The target is a putative RNA-binding protein of the YhbY family from Parascardovia denticolens, and the sequence used here may be a single domain of it. The site of interest is a mostly helical surface, with loop residues alongside, that mixes charged, polar and hydrophobic side chains.

Target sequence: MARPLTKTQLKTLKTMAMPLKPLLIIGKNNVTDAVVKQAFGLLAQKELIKIQVLADTSEVTVKEAAEDLAGQLGATVVSAMGNRAVLFKRSSRKDIEHIKLGA

The binder is a nanobody of 122 residues, which at the outset has no reliably predicted position on the target.

Starting nanobody: QVQLVESGGGLVQAGGSLRLSCAASGLTFSSYIMGWFRQAPGKEREFVAAIPRYGVTYYADSVKGRFTISRDNSKNTQYLQMNSLKPEDTAVYYCAAGTSGRLRRPKYVAYWGQGTQVTVSS

Modelled complex:
Amino acid sequence: MARPLTKTQLKTLKTMAMPLKPLLIIGKNNVTDAVVKQAFGLLAQKELIKIQVLADTSEVTVKEAAEDLAGQLGATVVSAMGNRAVLFKRSSRKDIEHIKLGA
Amino acid sequence: QVQLVESGGGLVQAGGSLRLSCAASGLTFSSYIMGWFRQAPGKEREFVAAIPRYGVTYYADSVKGRFTISRDNSKNTQYLQMNSLKPEDTAVYYCAAGTSGRLRRPKYVAYWGQGTQVTVSS
Repeated sequence: MARPLTKTQLKTLKTMAMPLKPLLIIGKNNVTDAVVKQAFGLLAQKELIKIQVLADTSEVTVKEAAEDLAGQLGATVVSAMGNRAVLFKRSSRKDIEHIKLGA
Repeated sequence: QVQLVESGGGLVQAGGSLRLSCAASGLTFSSYIMGWFRQAPGKEREFVAAIPRYGVTYYADSVKGRFTISRDNSKNTQYLQMNSLKPEDTAVYYCAAGTSGRLRRPKYVAYWGQGTQVTVSS
């Protein structure tokens, strides 16, 4: 389903993401193919992940990196602030517990 | 050298359908985000659709629900199925390829095709 998330659903995801640890680091080489492949697997398993962008070594802002990565993965940027961003993508896997967003 | 070659354009009556193809060569196709832009006479080139390597396709609001983008990596080809065509869909359609997920913006397109004309008559 290519249905956009509502503002309420985004707020729920943002709250759920607050305690998450970054699982993915974006450094000097920005959004590489390796980063995209790793994020793909993480989103398929977890649906909601936090990433960290090393601002000192990256040529892009955290927002630019998050938008780039999300665009490559078909994911939603839930938040992008400071040096961290949160991405969401509904997984089609049946063997995981899917995040419940309600209406 | 990279080449993107569009085909499938033509004249169609409103309500009809067309399927565009874009065959790519000279690049590692599976590593690219593929997309379509269009340009009507006297207007800026505008985003139509994109298909990421791993993810859900995305569309301009004006075509959502009517157009479907797809890709076949084994044939180095992407497709745009255009249904329920309207006169306002008349434009030159360009195949686009890039490595940035910000492909909605023309400046992030690395390679363009030559374009194929689509004309929708009332």

All structures and binding effects described here are computed, and none has been tested by experiment. Residues are numbered sequentially along each chain, without an antibody numbering scheme. Every replacement is in the nanobody, and each step is made from, and compared with, the best design so far.

## Step 1: Y54K + S100N

With Y54K + S100N, the nanobody is expected to be a weaker binder. CDR2 trades an aromatic ring for a flexible positive side chain, and CDR3 gains an amide. Neither design docks reliably, so no contact can be blamed.

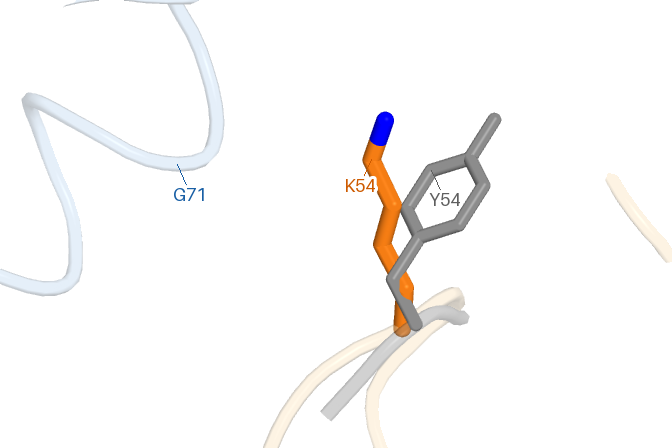
Y54K near target G71, with the designs superimposed, the old side chain gray, the new one orange and target residues blue. The close-ups each come from a single predicted structure, whose polar contacts are dashed; some don't hold up in repeat predictions, and the text doesn't count them.

## Step 2: Y54Q + S100Q

Y54Q + S100Q is expected to give a weaker binder. Both positions now carry neutral glutamines that could form hydrogen bonds, but the model settles on no arrangement that would reveal their partners.

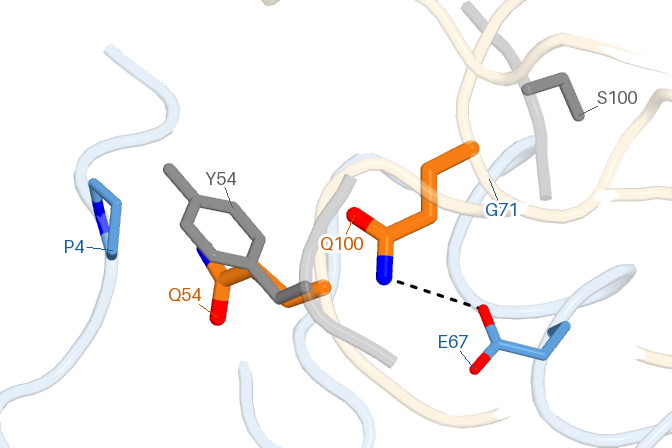
Y54Q and S100Q, superimposed on the old design, with target P4, E67 and G71.

## Step 3: Y58D + T99I + G101T + R102F

The combination Y58D + T99I + G101T + R102F is predicted to weaken binding. It adds a negative charge to CDR2, while CDR3 loses a positive charge and a flexible glycine. The placement stays uncertain, and these effects cannot be separated.

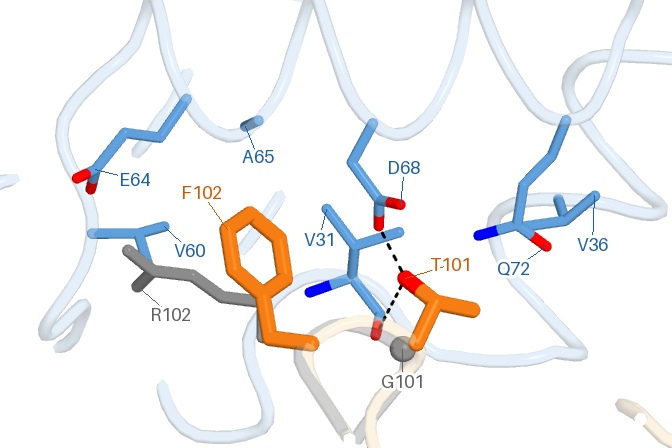
G101T and R102F, superimposed on the old design, near target E64, D68 and Q72.

## Step 4: R53K + S100G

After R53K + S100G, a weaker binder is expected. Lysine keeps the charge in CDR2 but offers fewer hydrogen bonds than arginine, and glycine may loosen CDR3. Without a dependable model of the complex, either explanation is conjecture.

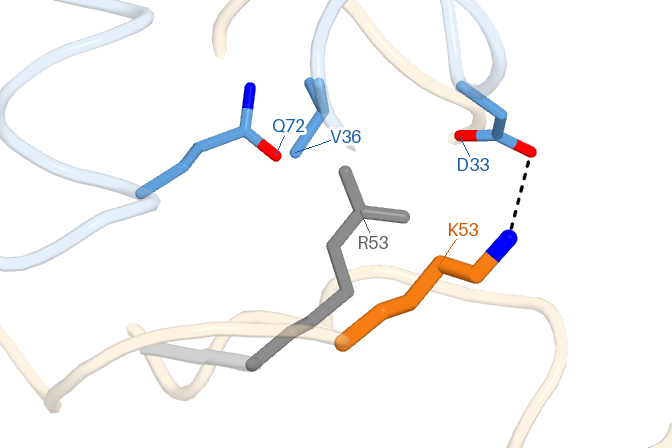
R53K with target D33, V36 and Q72.

## Step 5: Y54R + G55L + S100R + G101P

The variant Y54R + G55L + S100R + G101P is expected to be a weaker binder. It adds two positive charges and removes a glycine from each of two loops, which could restrict their shapes. There are no trustworthy contacts to test that idea against.

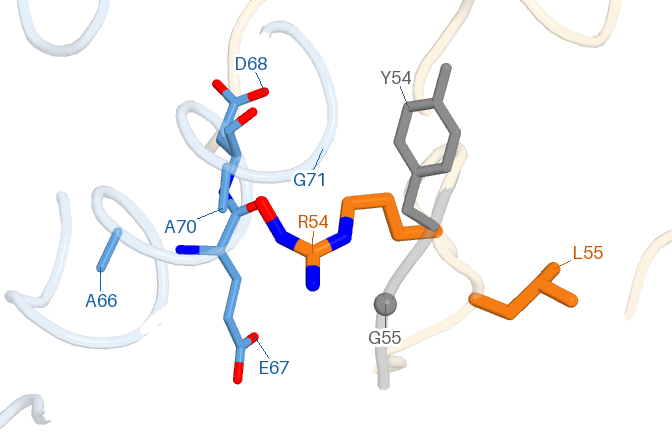
Y54R and G55L, superimposed on the old design, near target E67, D68 and G71.

## Step 6: V56S

V56S leaves predicted binding about the same. A small hydrophobic side chain in CDR2 becomes a small polar one, and the docking remains unresolved. The starting nanobody is still the best design so far.

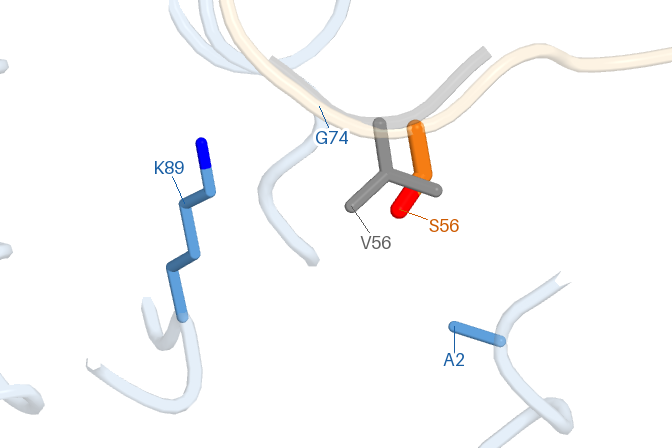
V56S with target A2, G74 and K89.

## Step 7: P52I + Y54W

P52I + Y54W is expected to make a weaker binder. Both CDR2 side chains grow, and the loop loses a rigid proline. The added hydrophobic surface brings no well-defined complex, so the cause is unclear.

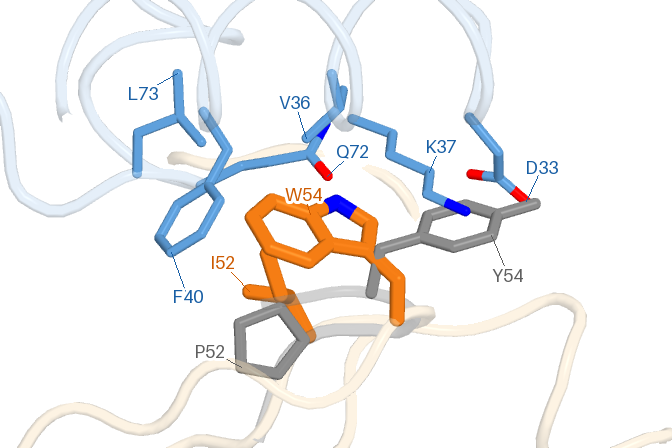
P52I and Y54W, superimposed on the old design, near target V36, F40, Q72 and L73.

## Step 8: S100D

With S100D, the nanobody is expected to be a stronger binder, and this becomes the best design so far. A credible complex now emerges. In CDR3, T99 and G101 make backbone hydrogen bonds with target Q72 and D68, respectively. Nanobody I33 and P52 rest against target Q72, while Y54 lies on the hydrophobic target residues V36, F40 and L73.

The new D100 sits against target D68, bringing two negative charges together. That would normally be unfavorable, so its own contacts do not explain the gain. It may instead influence the shape of CDR3.

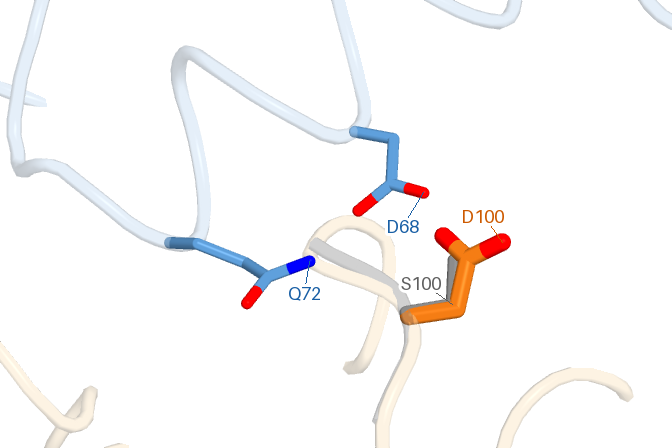
S100D with target D68 and Q72.

## Step 9: T99I + G101E

T99I + G101E is expected to produce a much weaker binder. Both CDR3 positions had made backbone hydrogen bonds with the target, and the variant can no longer be placed reliably. Glutamate plausibly adds crowding and repulsion beside target D68, though the isoleucine may contribute too.

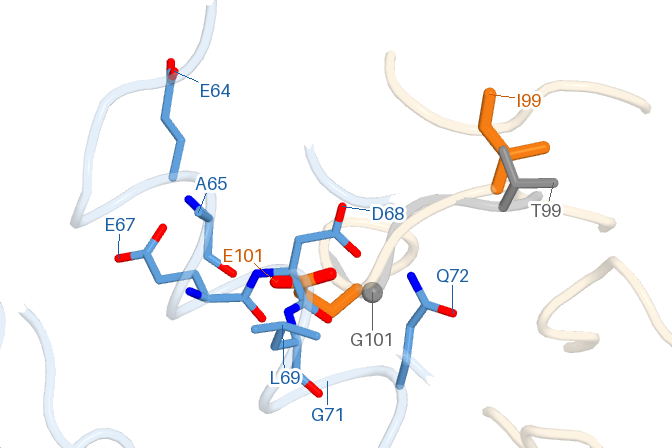
T99I and G101E, superimposed on the earlier complex, near target E64, E67, D68 and Q72.

## Step 10: G55D + D100K

A much weaker binder is expected from G55D + D100K. Nanobody G55 had only grazed target Q72, L73, G74 and K89, and D100 had lain against target D68. On paper, the new charges complement target K89 and D68, yet the docking becomes uncertain. Losing the glycine may strain CDR2, or reversing the charge may disturb CDR3.

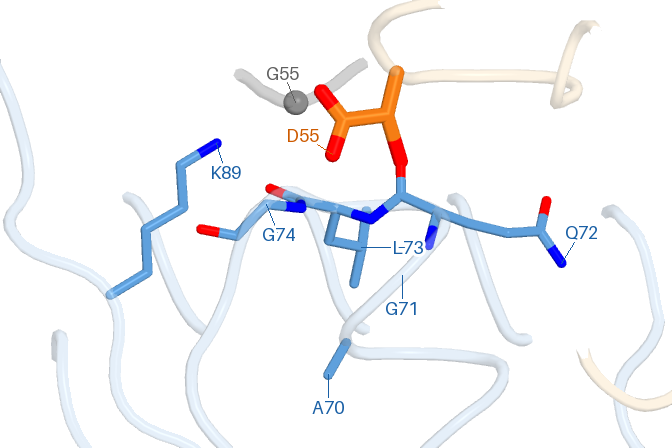
G55D with target Q72, L73, G74 and K89.

## Step 11: I33T + P52V + Y54T + G101W

With I33T + P52V + Y54T + G101W, predicted binding falls sharply. These replacements alter two residues resting on target Q72, remove the ring from the hydrophobic patch, and put a large side chain where glycine approached target D68. No convincing complex remains, and any of these changes could be responsible.

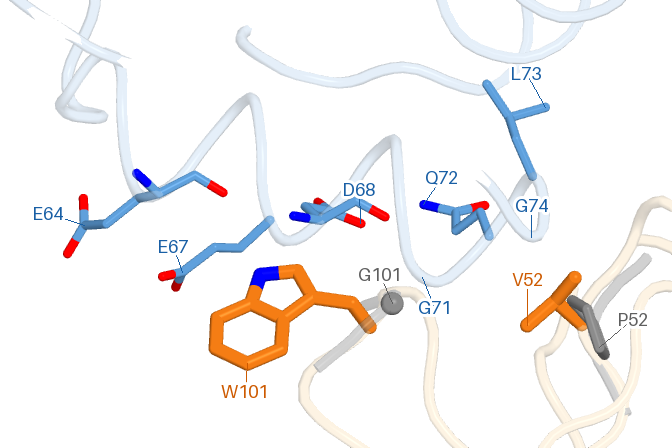
P52V and G101W, superimposed on the earlier complex, near target D68, Q72 and L73.

## Step 12: I33V + P52A + V56S + Y58Q

I33V + P52A + V56S + Y58Q is expected to give a much stronger binder, and all four replacements are carried forward. The smaller V33 in CDR1 and A52 in CDR2 still lie against target Q72. Where valine had only brushed the surface, S56 forms a hydrogen bond to the backbone of target G74. Q58, like the tyrosine before it, makes little contact. Nanobody Y54 loses its contact with target V36 but keeps F40 and L73.

Smaller side chains may let the loops settle more comfortably around target Q72. The new hydrogen bond may help too, but V56S alone made little difference in the starting design, and no single replacement can take the credit.

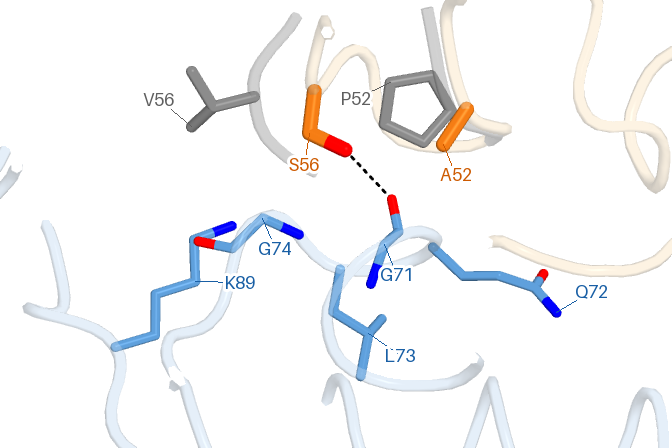
P52A and V56S with target Q72, L73, G74 and K89.

## Step 13: Y54L

Y54L is expected to be a weaker binder. Tyrosine had covered target F40 and L73, whereas leucine lies against V36 and F40. Elsewhere, nanobody S56 gains contact with target L73, and R102 forms a salt bridge with target E67, but these do not compensate. Because the replacement is made alone, it suggests that tyrosine's broad ring suits this patch better than a branched aliphatic side chain.

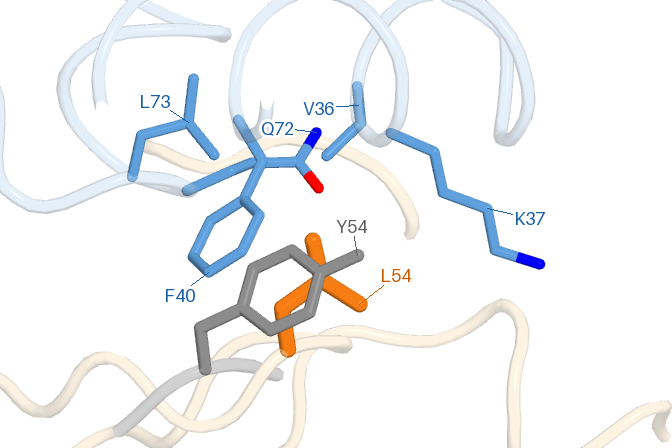
Y54L with target V36, F40 and L73.

## Step 14: S56V + D100S

S56V + D100S is expected to be an equally good binder, more or less, and is not kept. Valine exchanges the hydrogen bond to target G74 for packing against Q72, L73 and G74. Serine removes the like-charge pairing with target D68, while nanobody R102 gains contact with D68 and a salt bridge to target E67. Gains and losses may cancel, but neither S56 nor D100 appears indispensable in this setting.

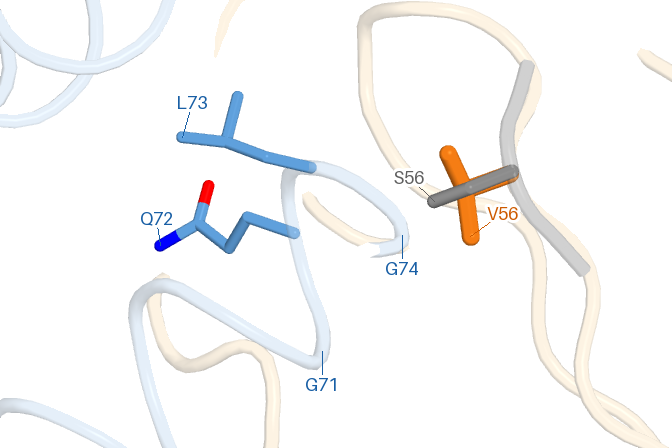
S56V with target Q72, L73 and G74.

## Step 15: S31T + S56W

The pair S31T + S56W is expected to make a stronger binder and gives the new best design so far. In CDR1, T31 only skims target D33, as serine did. W56 gives up the hydrogen bond to target G74 and spreads its large ring over target A2, L73 and G74. This broader packing is the likelier source of the gain, although the two replacements are not tested separately.

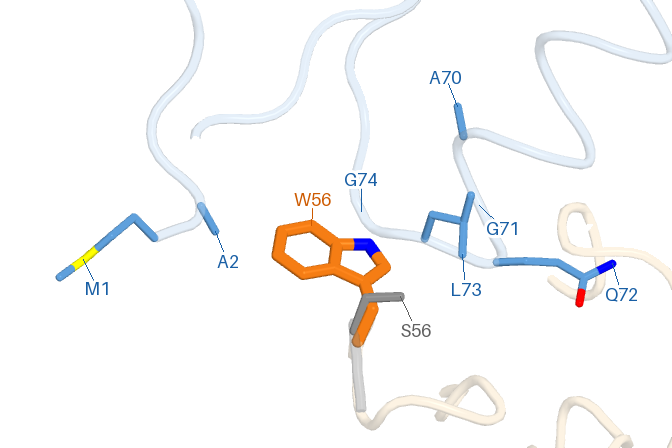
S56W with target A2, L73 and G74.

## Step 16: Y54F + W56V + Q58Y + D100S

For Y54F + W56V + Q58Y + D100S, the expectation is a weaker binder. F54 keeps the contacts with target F40 and L73, and Y58 adds hydrogen bonds to the backbone of target A70 and G71. However, V56 reaches only target G74, S100 has little contact with target D68, and nanobody R102 loses its packing against target E64. The reduced coverage at position 56 may outweigh the new hydrogen bonds, though the other replacements could also matter.

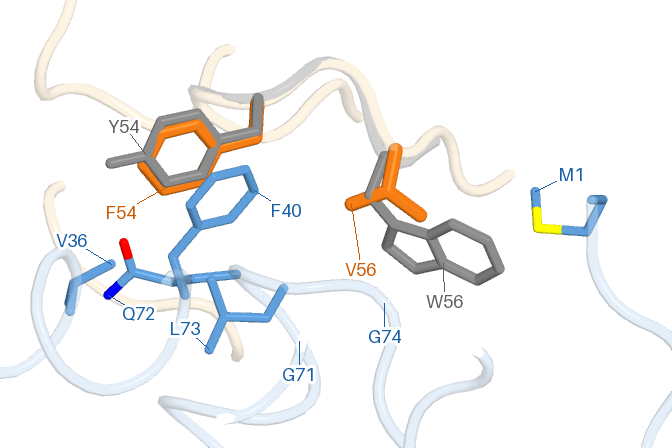
Y54F and W56V with target F40, L73 and G74.

## Step 17: V33T + Y54M

V33T + Y54M is expected to yield a far weaker binder. Threonine resembles valine in shape but is more polar, and it retains only a marginal contact with target Q72. Methionine still reaches target F40 and L73, with a flexible chain in place of a flat ring. Nanobody R102 also loses its packing against target E64. Poorer fit at either replaced position could account for the drop.

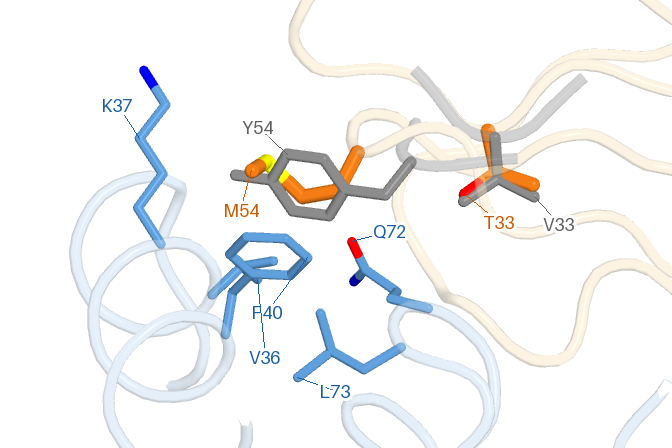
V33T and Y54M with target F40, Q72 and L73.

## Step 18: A52K + R53T + Y54L + D100N

With A52K + R53T + Y54L + D100N, the nanobody is expected to be a much weaker binder. R53 had formed a salt bridge with target D33, lain against V36 and hydrogen-bonded to Q72, a span too long for threonine. Lysine may also crowd target Q72, and Y54L has already been unfavorable alone. The modeled position becomes unreliable, leaving each replacement's share unknown.

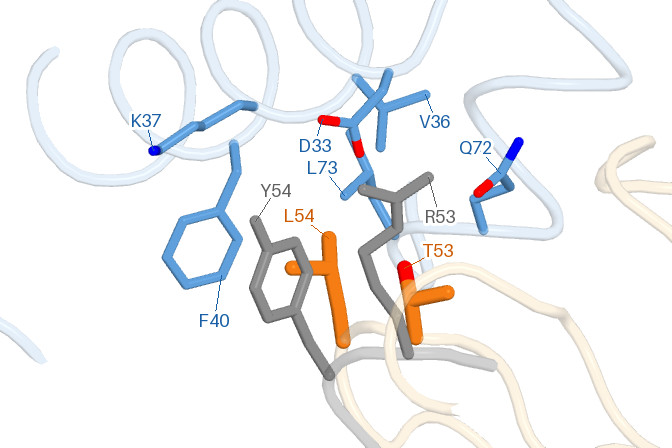
R53T and Y54L, superimposed on the earlier complex, near target D33, V36, F40 and Q72.

## Step 19: G101F + R102G

G101F + R102G is predicted to weaken binding greatly. Nanobody G101 had made a backbone hydrogen bond with target D68, and R102 had lain along target E64 and E67. The variant adds bulk at the first position and removes the positive side chain at the second, and it has no clear docking position. Both changes plausibly spoil the fit to this acidic surface.

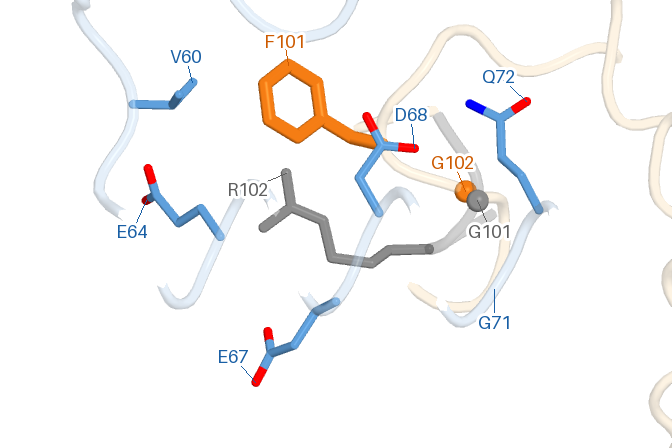
G101F and R102G, superimposed on the earlier complex, near target E64, E67 and D68.

## The resulting design

The best design overall comes from step 15 and carries S31T + I33V + P52A + V56W + Y58Q + S100D relative to the start. It is expected to be a much stronger binder than the starting nanobody, and its interface is predicted with confidence.

Final nanobody: QVQLVESGGGLVQAGGSLRLSCAASGLTFSTYVMGWFRQAPGKEREFVAAIARYGWTQYADSVKGRFTISRDNSKNTQYLQMNSLKPEDTAVYYCAAGTDGRLRRPKYVAYWGQGTQVTVSS

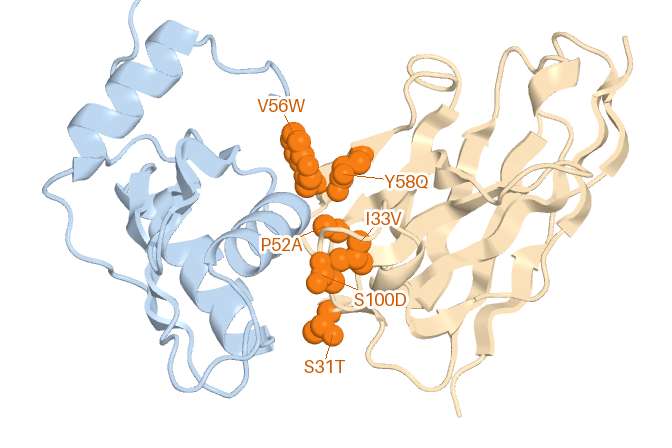
The whole final complex, with the target pale blue, the nanobody pale orange and side chains that differ from the start as orange spheres.

## What this target wants

The predictions favor compact nonpolar residues, nanobody V33 and A52, against target Q72, which also forms hydrogen bonds with nanobody R53 and T99. The long, positive R53 additionally bridges to target D33 and lies against V36. On the hydrophobic side, the models favor aromatic rings: Y54 over target F40 and L73, and W56 over target A2, L73 and G74. Nanobody positions 31 and 58 are peripheral in the final complex.

Along the target's acidic E64, E67 and D68, the favored CDR3 keeps a glycine at 101 for close backbone contact and an arginine at 102. D100 helps the starting design, but can later give way to serine, alongside S56V, with little predicted change.

The predictions argue against exchanging Y54 for a nonaromatic residue, shortening R53, adding bulk at 52 or 101, or placing charges merely to oppose nearby target charges. Most of these cautions come from combined replacements, and the most direct evidence is for keeping tyrosine rather than leucine at position 54.